The target is an SH3 domain-containing protein from Streptomyces, possibly just one domain of it. Its site combines a proline-rich loop, a second loop, a short helix and a strand bearing hydrophobic side chains. The binder is a nanobody, numbered sequentially along its chain rather than by an antibody scheme. All structures and binding outcomes here are computed predictions, with no assay behind them.

Target sequence: MATAGALVLGGAVATASTASAAPNSKSCTSKPPAIDVHTYVETSNVKFRTGPSTKYTAKGLLTKGTKVYQPCQKGAWSYIKVTSGAHKGEKGWVAGQYLAIHMVLD

Starting nanobody: QVKLEESGGGLVQAGGSLRLSCAASGRSGRLLLAGWFRQTPGKERELVAAIDLSEDKTHYADSVKGRFTISRDNAKSTVYLQMNSLKPEDTAVYYCAAYFPGWGIWYWGPGTQVTVSS

Folding the sequences together gives this model.
Amino acid sequence: MATAGALVLGGAVATASTASAAPNSKSCTSKPPAIDVHTYVETSNVKFRTGPSTKYTAKGLLTKGTKVYQPCQKGAWSYIKVTSGAHKGEKGWVAGQYLAIHMVLD
Amino acid sequence: QVKLEESGGGLVQAGGSLRLSCAASGRSGRLLLAGWFRQTPGKERELVAAIDLSEDKTHYADSVKGRFTISRDNAKSTVYLQMNSLKPEDTAVYYCAAYFPGWGIWYWGPGTQVTVSS
Repeated sequence: MATAGALVLGGAVATASTASAAPNSKSCTSKPPAIDVHTYVETSNVKFRTGPSTKYTAKGLLTKGTKVYQPCQKGAWSYIKVTSGAHKGEKGWVAGQYLAIHMVLD
Repeated sequence: QVKLEESGGGLVQAGGSLRLSCAASGRSGRLLLAGWFRQTPGKERELVAAIDLSEDKTHYADSVKGRFTISRDNAKSTVYLQMNSLKPEDTAVYYCAAYFPGWGIWYWGPGTQVTVSS
């Protein structure tokens, strides 16, 4: 009888990793005001993730000083595009508390 | 959670002055950046003035330079917009936005109407 259970192709189990599909901005609920700012990672080893919570897979670590662009946010989570460093060009979500911003023009 | 609320709007004659306030309520923590925006019906919100408190920098839209001043109260999480020499074209709903690094996101107020009559 083990055949049916064992061969359900554990497929449901094998598909768990697909939850780490490419991040997108569909979850955003608000966006920053149109003020020109530099945005960067303020602390070391910041996880950036496929979605806006700690339940989503971390796709990598961002180092302190990594520059990013933030088009929108959901609660305390920022959707970003990395603009410098090892993950340049990648998109993902970070907890906003690990970002710093400064106005570009005065 | 933080809430922003604008005050000080109203009706004023051309050439007059108003002072807008944007007060944070809740446990806001340190204010880092703030800005004032304005909107007329059918148009996008436009930046009026912004302040970066970490670098002591301000920025103004060309249409308000020399007439408007953004500032903050050092003792409070309150941002101001002093509006002098008001013109009918300054008529709009004025919104504040503020960034608190402890929360890591921007907050918006609900807006206050400014009406400048000729």

At the start, binder F37, A50, A97, W106 and W108 cover the target's P32 to I35 loop. Binder L32, L33, Y99 and W106 surround target I101, while CDR2 meets target H102 and M103. Each mutant is made from, and compared with, the parent sequence, meaning the best design so far.

## Mutant 1: K57I

The predicted binding outcome for K57I, relative to the parent sequence, is a wash. The CDR2 lysine only grazes target M103, whereas isoleucine rests against both M103 and L105, a natural hydrophobic match. Binder E55 gains a hydrogen bond to target H102, but binder L32 loses target I101. The edit is not kept.

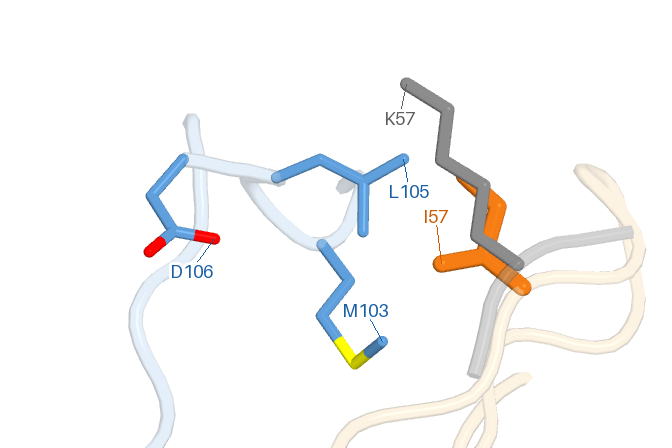
K57I near target M103, L105 and D106, with the old side chain gray, the new one orange and target residues blue. These views use one predicted model apiece and draw its polar contacts as dashes; the description keeps to bonds found in a majority of the models.

## Mutant 2: L33I+T58K

In our computational screen, L33I+T58K leaves binding about unchanged. Isoleucine extends this CDR1 position's contact from target I101 to H102 and M103, while binder residue 58 remains at the fringe of M103. The wider contact brings no evident benefit, and neither edit is kept.

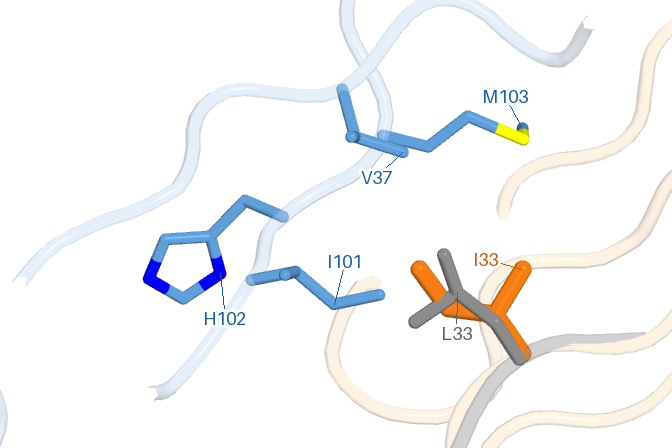
L33I with target V37, I101, H102 and M103.

## Mutant 3: P101A+G104S

P101A+G104S keeps predicted affinity about where it was. In CDR3, alanine gives up the proline's faint contact with target Q97, and serine hydrogen-bonds to the backbone of target G96. Binder L32 loses target I101. A small polar side chain seems to fit at 104, but the parent sequence stays.

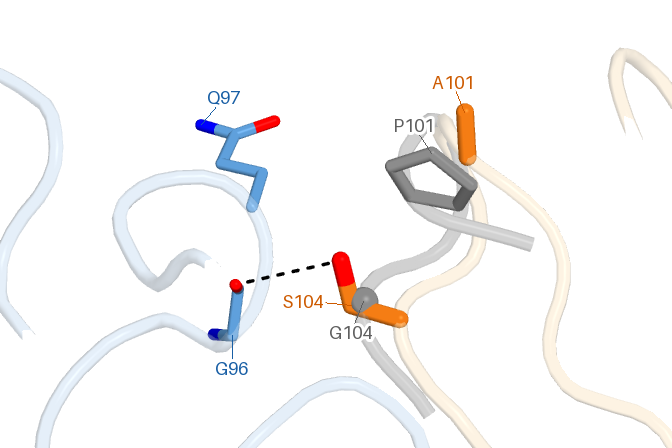
G104S and P101A with target G96 and Q97.

## Mutant 4: Y99D+G104A

Given Y99D+G104A, the model expects essentially unaltered binding. Aspartate loses the tyrosine's hydrogen bond to the target L99 backbone and most of its contact with target I101. Binder A104 now touches target L99, and binder H59 gains a hydrogen bond to target D106. Gains and losses may cancel, and the pair is dropped.

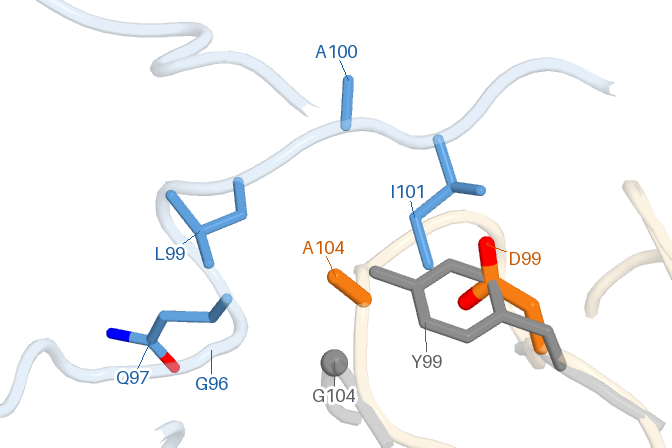
G104A and Y99D with target G96, Q97, L99 and I101.

## Mutant 5: W103Y

With W103Y, the modelled binder appears to hold the target about as tightly. Either ring at this CDR3 position only brushes target A76, which probably explains the indifference. The tryptophan stays.

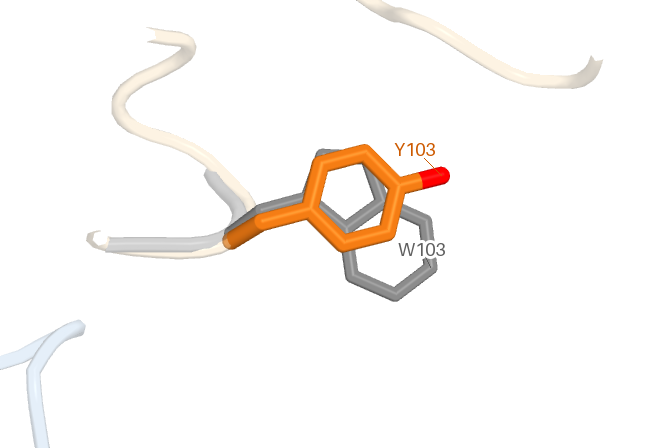
W103Y, with no target residue close enough to be drawn.

## Mutant 6: Y99W+I105Q

The predicted outcome for Y99W+I105Q is a large gain. Tryptophan gives up the hydrogen bond to the target L99 backbone but spans target G96 and I101. Glutamine stays against target G75 and A76 while releasing Q73, and binder L33 picks up target M103.

Glycine leaves the target backbone exposed, so a broad ring may cover it well, and a polar residue may suit the neighboring loop. The two effects cannot be separated here. This mutant becomes the parent sequence.

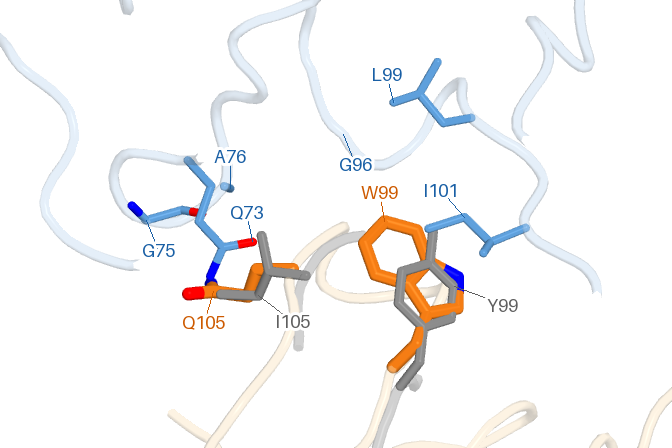
I105Q and Y99W with target Q73, G75, A76, G96, L99 and I101.

## Mutant 7: H59N+G104F

Our screen predicts that H59N+G104F greatly weakens binding. In CDR2, asparagine reaches target L105, where histidine only skimmed M103. Phenylalanine presses against target G96 and Q97, and binder Q105 loses target A76. Since serine and alanine were tolerated at 104, the ring may crowd CDR3, though H59N could contribute. Both are dropped.

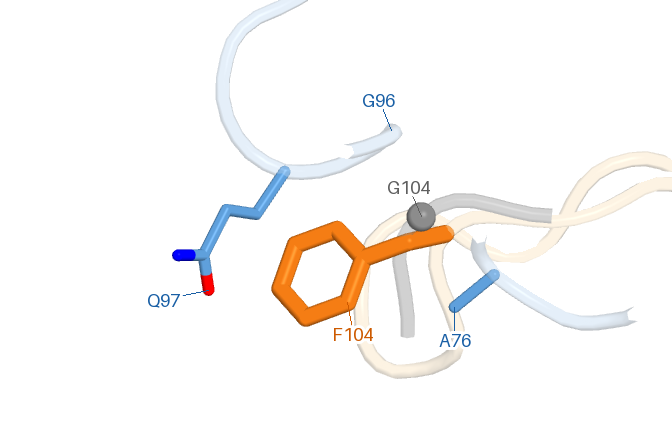
G104F with target A76, G96 and Q97.

## Mutant 8: A34F+W99T

A34F+W99T sharply lowers predicted affinity. The CDR1 alanine lies at the edge of target I35, and phenylalanine finds no stable contact. Threonine keeps target I101 but loses G96, and new hydrogen bonds from the binder G104 backbone do not rescue the mutant. Losing the broad ring or misplacing the new one could be responsible. Neither edit is kept.

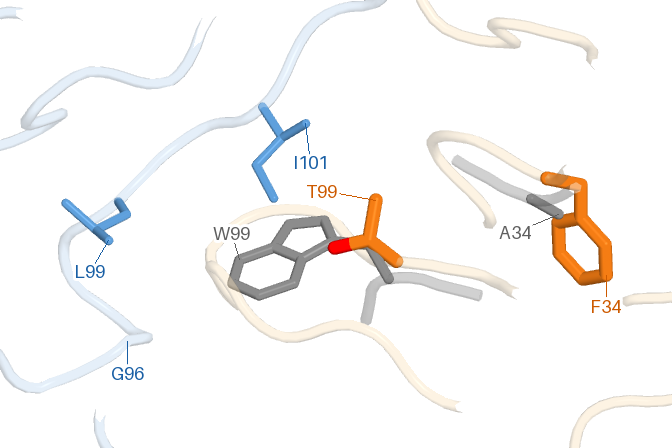
W99T and A34F with target G96, L99 and I101.

## Mutant 9: W99V+W106T

Given W99V+W106T, the model expects greatly diminished binding and cannot place the binder reliably. In the parent sequence, both tryptophans touch target I101, with W99 also covering target G96 and W106 covering target P32 and P33. Flat rings stack well against prolines, and short branched side chains probably cannot replace that surface. The pair is dropped.

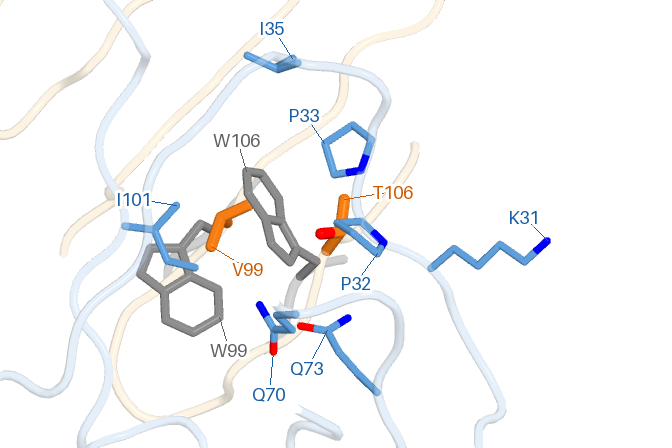
W106T and W99V with target P32, P33, I35, Q73 and I101.

## Mutant 10: E55L+K57I

With E55L+K57I, the modelled binder appears to hold the target more tightly. Leucine, like glutamate, only skirts target H102 and M103. Isoleucine adds target M103 to the lysine's contact with L105, and binder L33 gains target H102.

Replacing two charges with aliphatic groups plausibly suits this largely hydrophobic stretch. K57I alone was neutral in an earlier background, so the gain may depend on the combination. This is the new parent sequence.

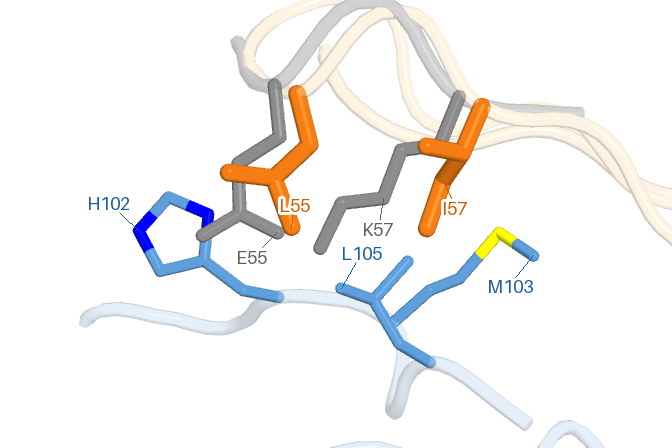
K57I and E55L with target H102, M103 and L105.

## Mutant 11: L32S

The predicted outcome for L32S is a gain. The CDR1 leucine has only marginal contact with target I101 and H102, and serine has no lasting contact. Elsewhere, binder L55 settles against target H102 and binder W99 against target G96. Removing an underused bulky group may let the other loops seat better. L32S joins the parent sequence.

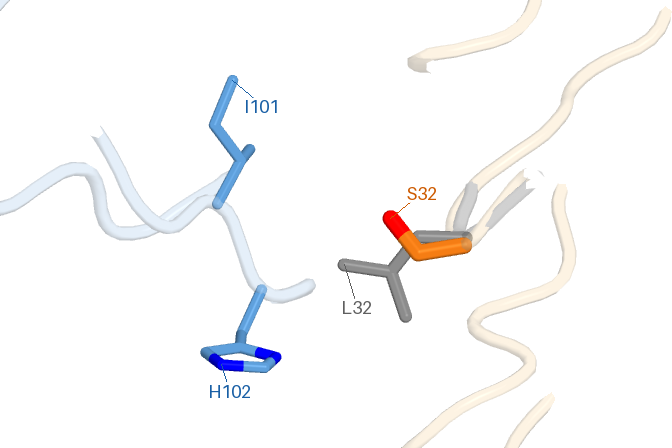
L32S with target I101 and H102.

## Mutant 12: L55R+W99Y

In our screen, L55R+W99Y is predicted to weaken binding. Arginine still touches target H102, but tyrosine keeps only target I101 and loses G96. Binder W106 and W108 also lose their hydrogen bonds to target Q73 and the K31 backbone, respectively. This fits a preference for tryptophan at 99, although the added charge may matter too. The parent sequence stays.

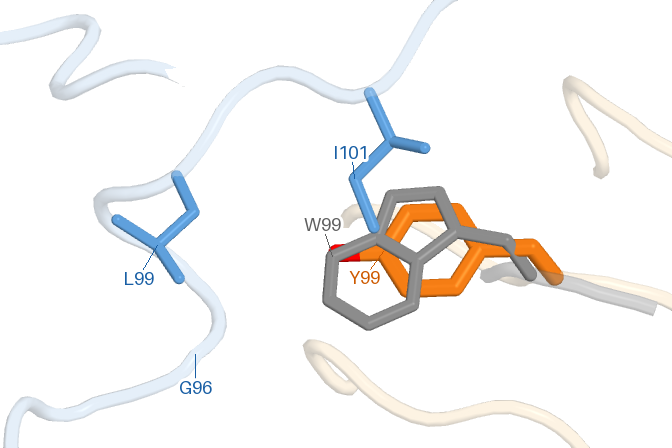
W99Y with target G96, L99 and I101.

## Mutant 13: D52N

D52N lowers predicted affinity steeply, leaving no trustworthy binding pose. The CDR2 aspartate lies against target M103 and hydrogen-bonds to its backbone. Asparagine is nearly the same size, but it is neutral and swaps an acceptor oxygen for a donor group. The carboxylate itself therefore seems important, and D52 stays.

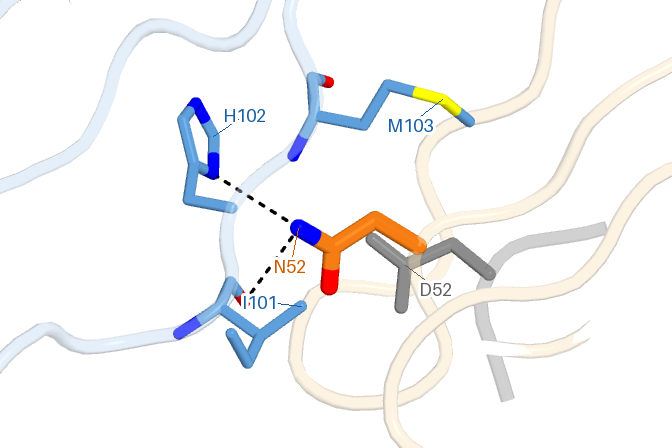
D52N with target I101, H102 and M103.

## Mutant 14: L33F

Given L33F, the model expects much weaker binding. Leucine bridges target I101 and M103, whereas phenylalanine keeps only M103. The binder shifts, with its F37 losing target A34 and its A50 losing target I35 and M103. Isoleucine was tolerated here, so the ring's bulk and shape are the likely trouble. The edit is dropped.

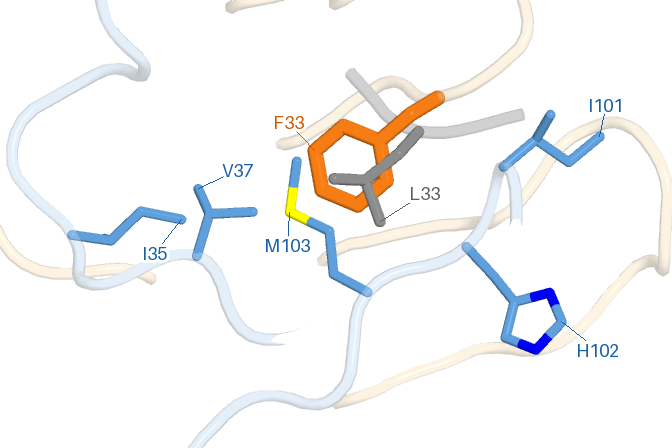
L33F with target I35, V37, I101, H102 and M103.

## Mutant 15: L33Q+G104Y

With L33Q+G104Y, the modelled binder appears to hold the target far less tightly. Glutamine hydrogen-bonds to the target I101 backbone but gives up M103. Tyrosine spreads over target A76, G96 and Q97, while binder W99 loses G96. A polar group between hydrophobic residues could be costly, as could a ring competing with W99. Neither edit is kept.

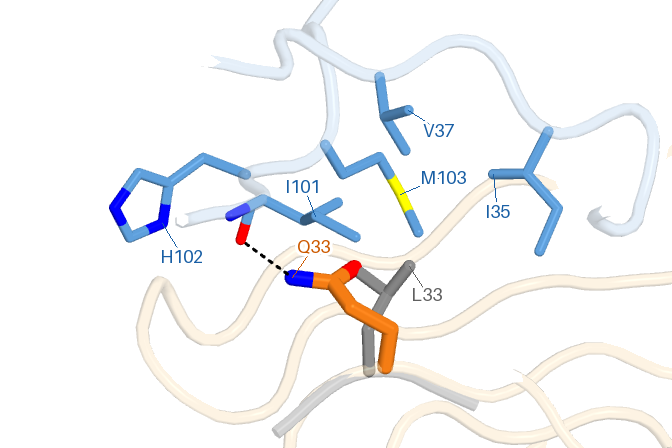
L33Q with target I35, V37, I101, H102 and M103.

## Mutant 16: G35Q+L55Y

The predicted outcome for G35Q+L55Y is a loss. Glutamine reaches from CDR1 to target P33 and I35, but binder F37 loses target A34 and I35, suggesting that glycine leaves it needed room. Tyrosine keeps the contact with target H102, whose hydrogen bond passes from binder S54 to D52. Either edit may be at fault, and both are dropped.

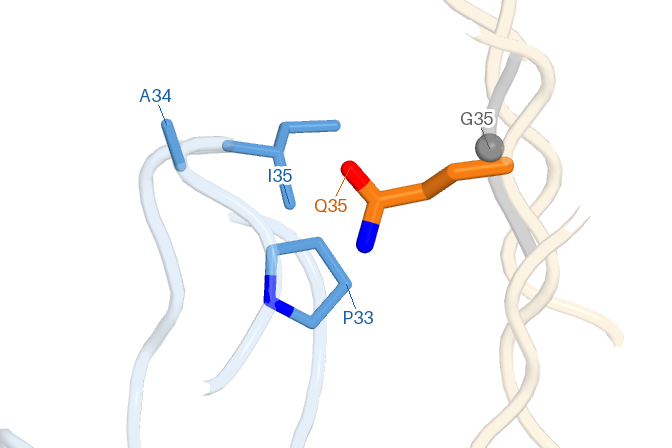
G35Q with target P33, A34 and I35.

## Mutant 17: I51R+W99S

Our screen predicts that I51R+W99S weakens binding severely. CDR2 position 51 hardly meets target M103 with either side chain. Serine loses target G96 and nearly all contact with I101, and binder Q105 loses target G75. The missing ring is a plausible cause, though arginine might also disturb the nanobody's fold. The parent sequence stays.

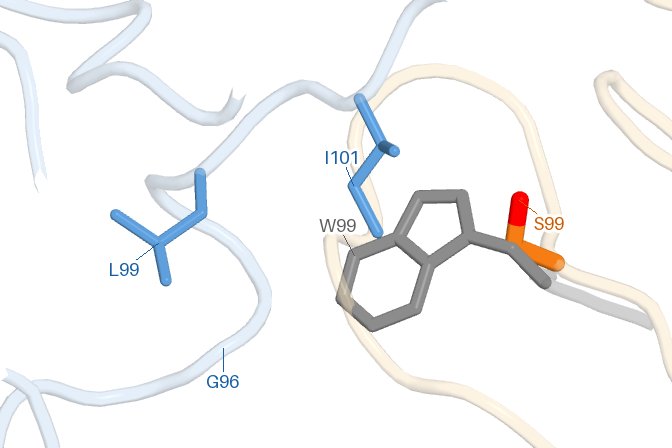
W99S with target G96, L99 and I101.

## Mutant 18: H59M+W106M

H59M+W106M greatly lowers predicted affinity. Binder residue 59 stays peripheral, now near target I35 instead of M103. Methionine at 106 keeps target P33 but loses P32, I101 and the hydrogen bond from its backbone to target Q73. Binder F37, A97 and W99 also lose contacts, suggesting that W106 helps organize its neighbors. The pair is not kept.

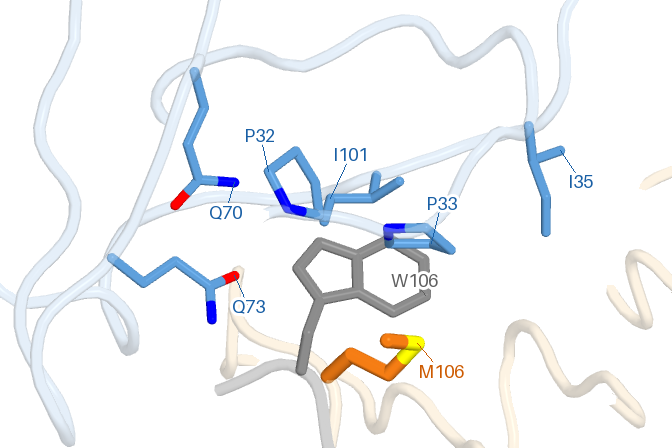
W106M with target P32, P33, I35, Q73 and I101.

## Mutant 19: L55F

Given L55F, the model expects far weaker binding and finds no dependable pose. Leucine sits against target H102, where a rigid ring may fit poorly. However, the tyrosine-bearing mutant kept that contact, so the contacts do not explain a loss this large. L55 stays.

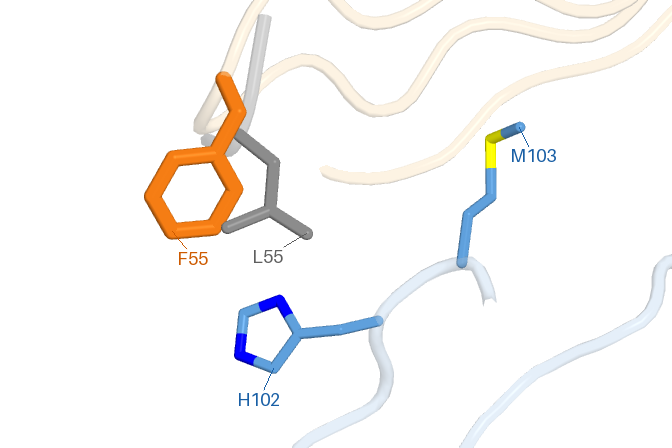
L55F laid onto the earlier design's pose, with target H102 and M103.

## What this target wants

The best design carries L32S+E55L+K57I+Y99W+I105Q. It is predicted to bind far better than the starting nanobody, with a confidently modelled interface.

Final nanobody: QVKLEESGGGLVQAGGSLRLSCAASGRSGRLSLAGWFRQTPGKERELVAAIDLSLDITHYADSVKGRFTISRDNAKSTVYLQMNSLKPEDTAVYYCAAWFPGWGQWYWGPGTQVTVSS

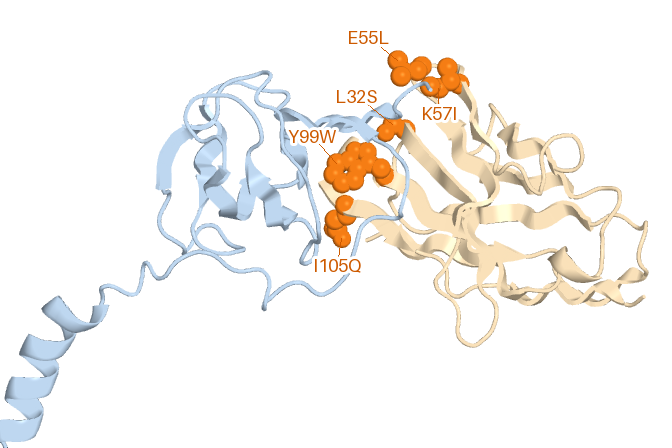
The final complex, with the target pale blue, the binder pale orange and side chains that differ from the start shown as orange spheres.

The predictions favor two CDR3 tryptophans around target I101: W99 reaching to target G96, and W106 covering target P32 and P33. Every mutant that removes either from a parent sequence carrying both fares worse, although each includes a second edit. Binder Q105 accompanies them at target G75 and A76, while binder F37, A50, A97 and W108, never varied, cover the proline-rich loop.

Along the target's I101 to L105 stretch, the predictions favor aliphatic side chains at binder positions 33, 55 and 57, together with the D52 carboxylate bonded to the target M103 backbone. Serine is preferred to leucine at binder position 32.

The clearest edits to avoid are D52N, L33F and L55F, each a large predicted loss on its own. Paired edits also argue, less firmly, for keeping binder positions 34, 35 and 104 small. Extra contacts from a bulky side chain often come at the expense of those its neighbors already make.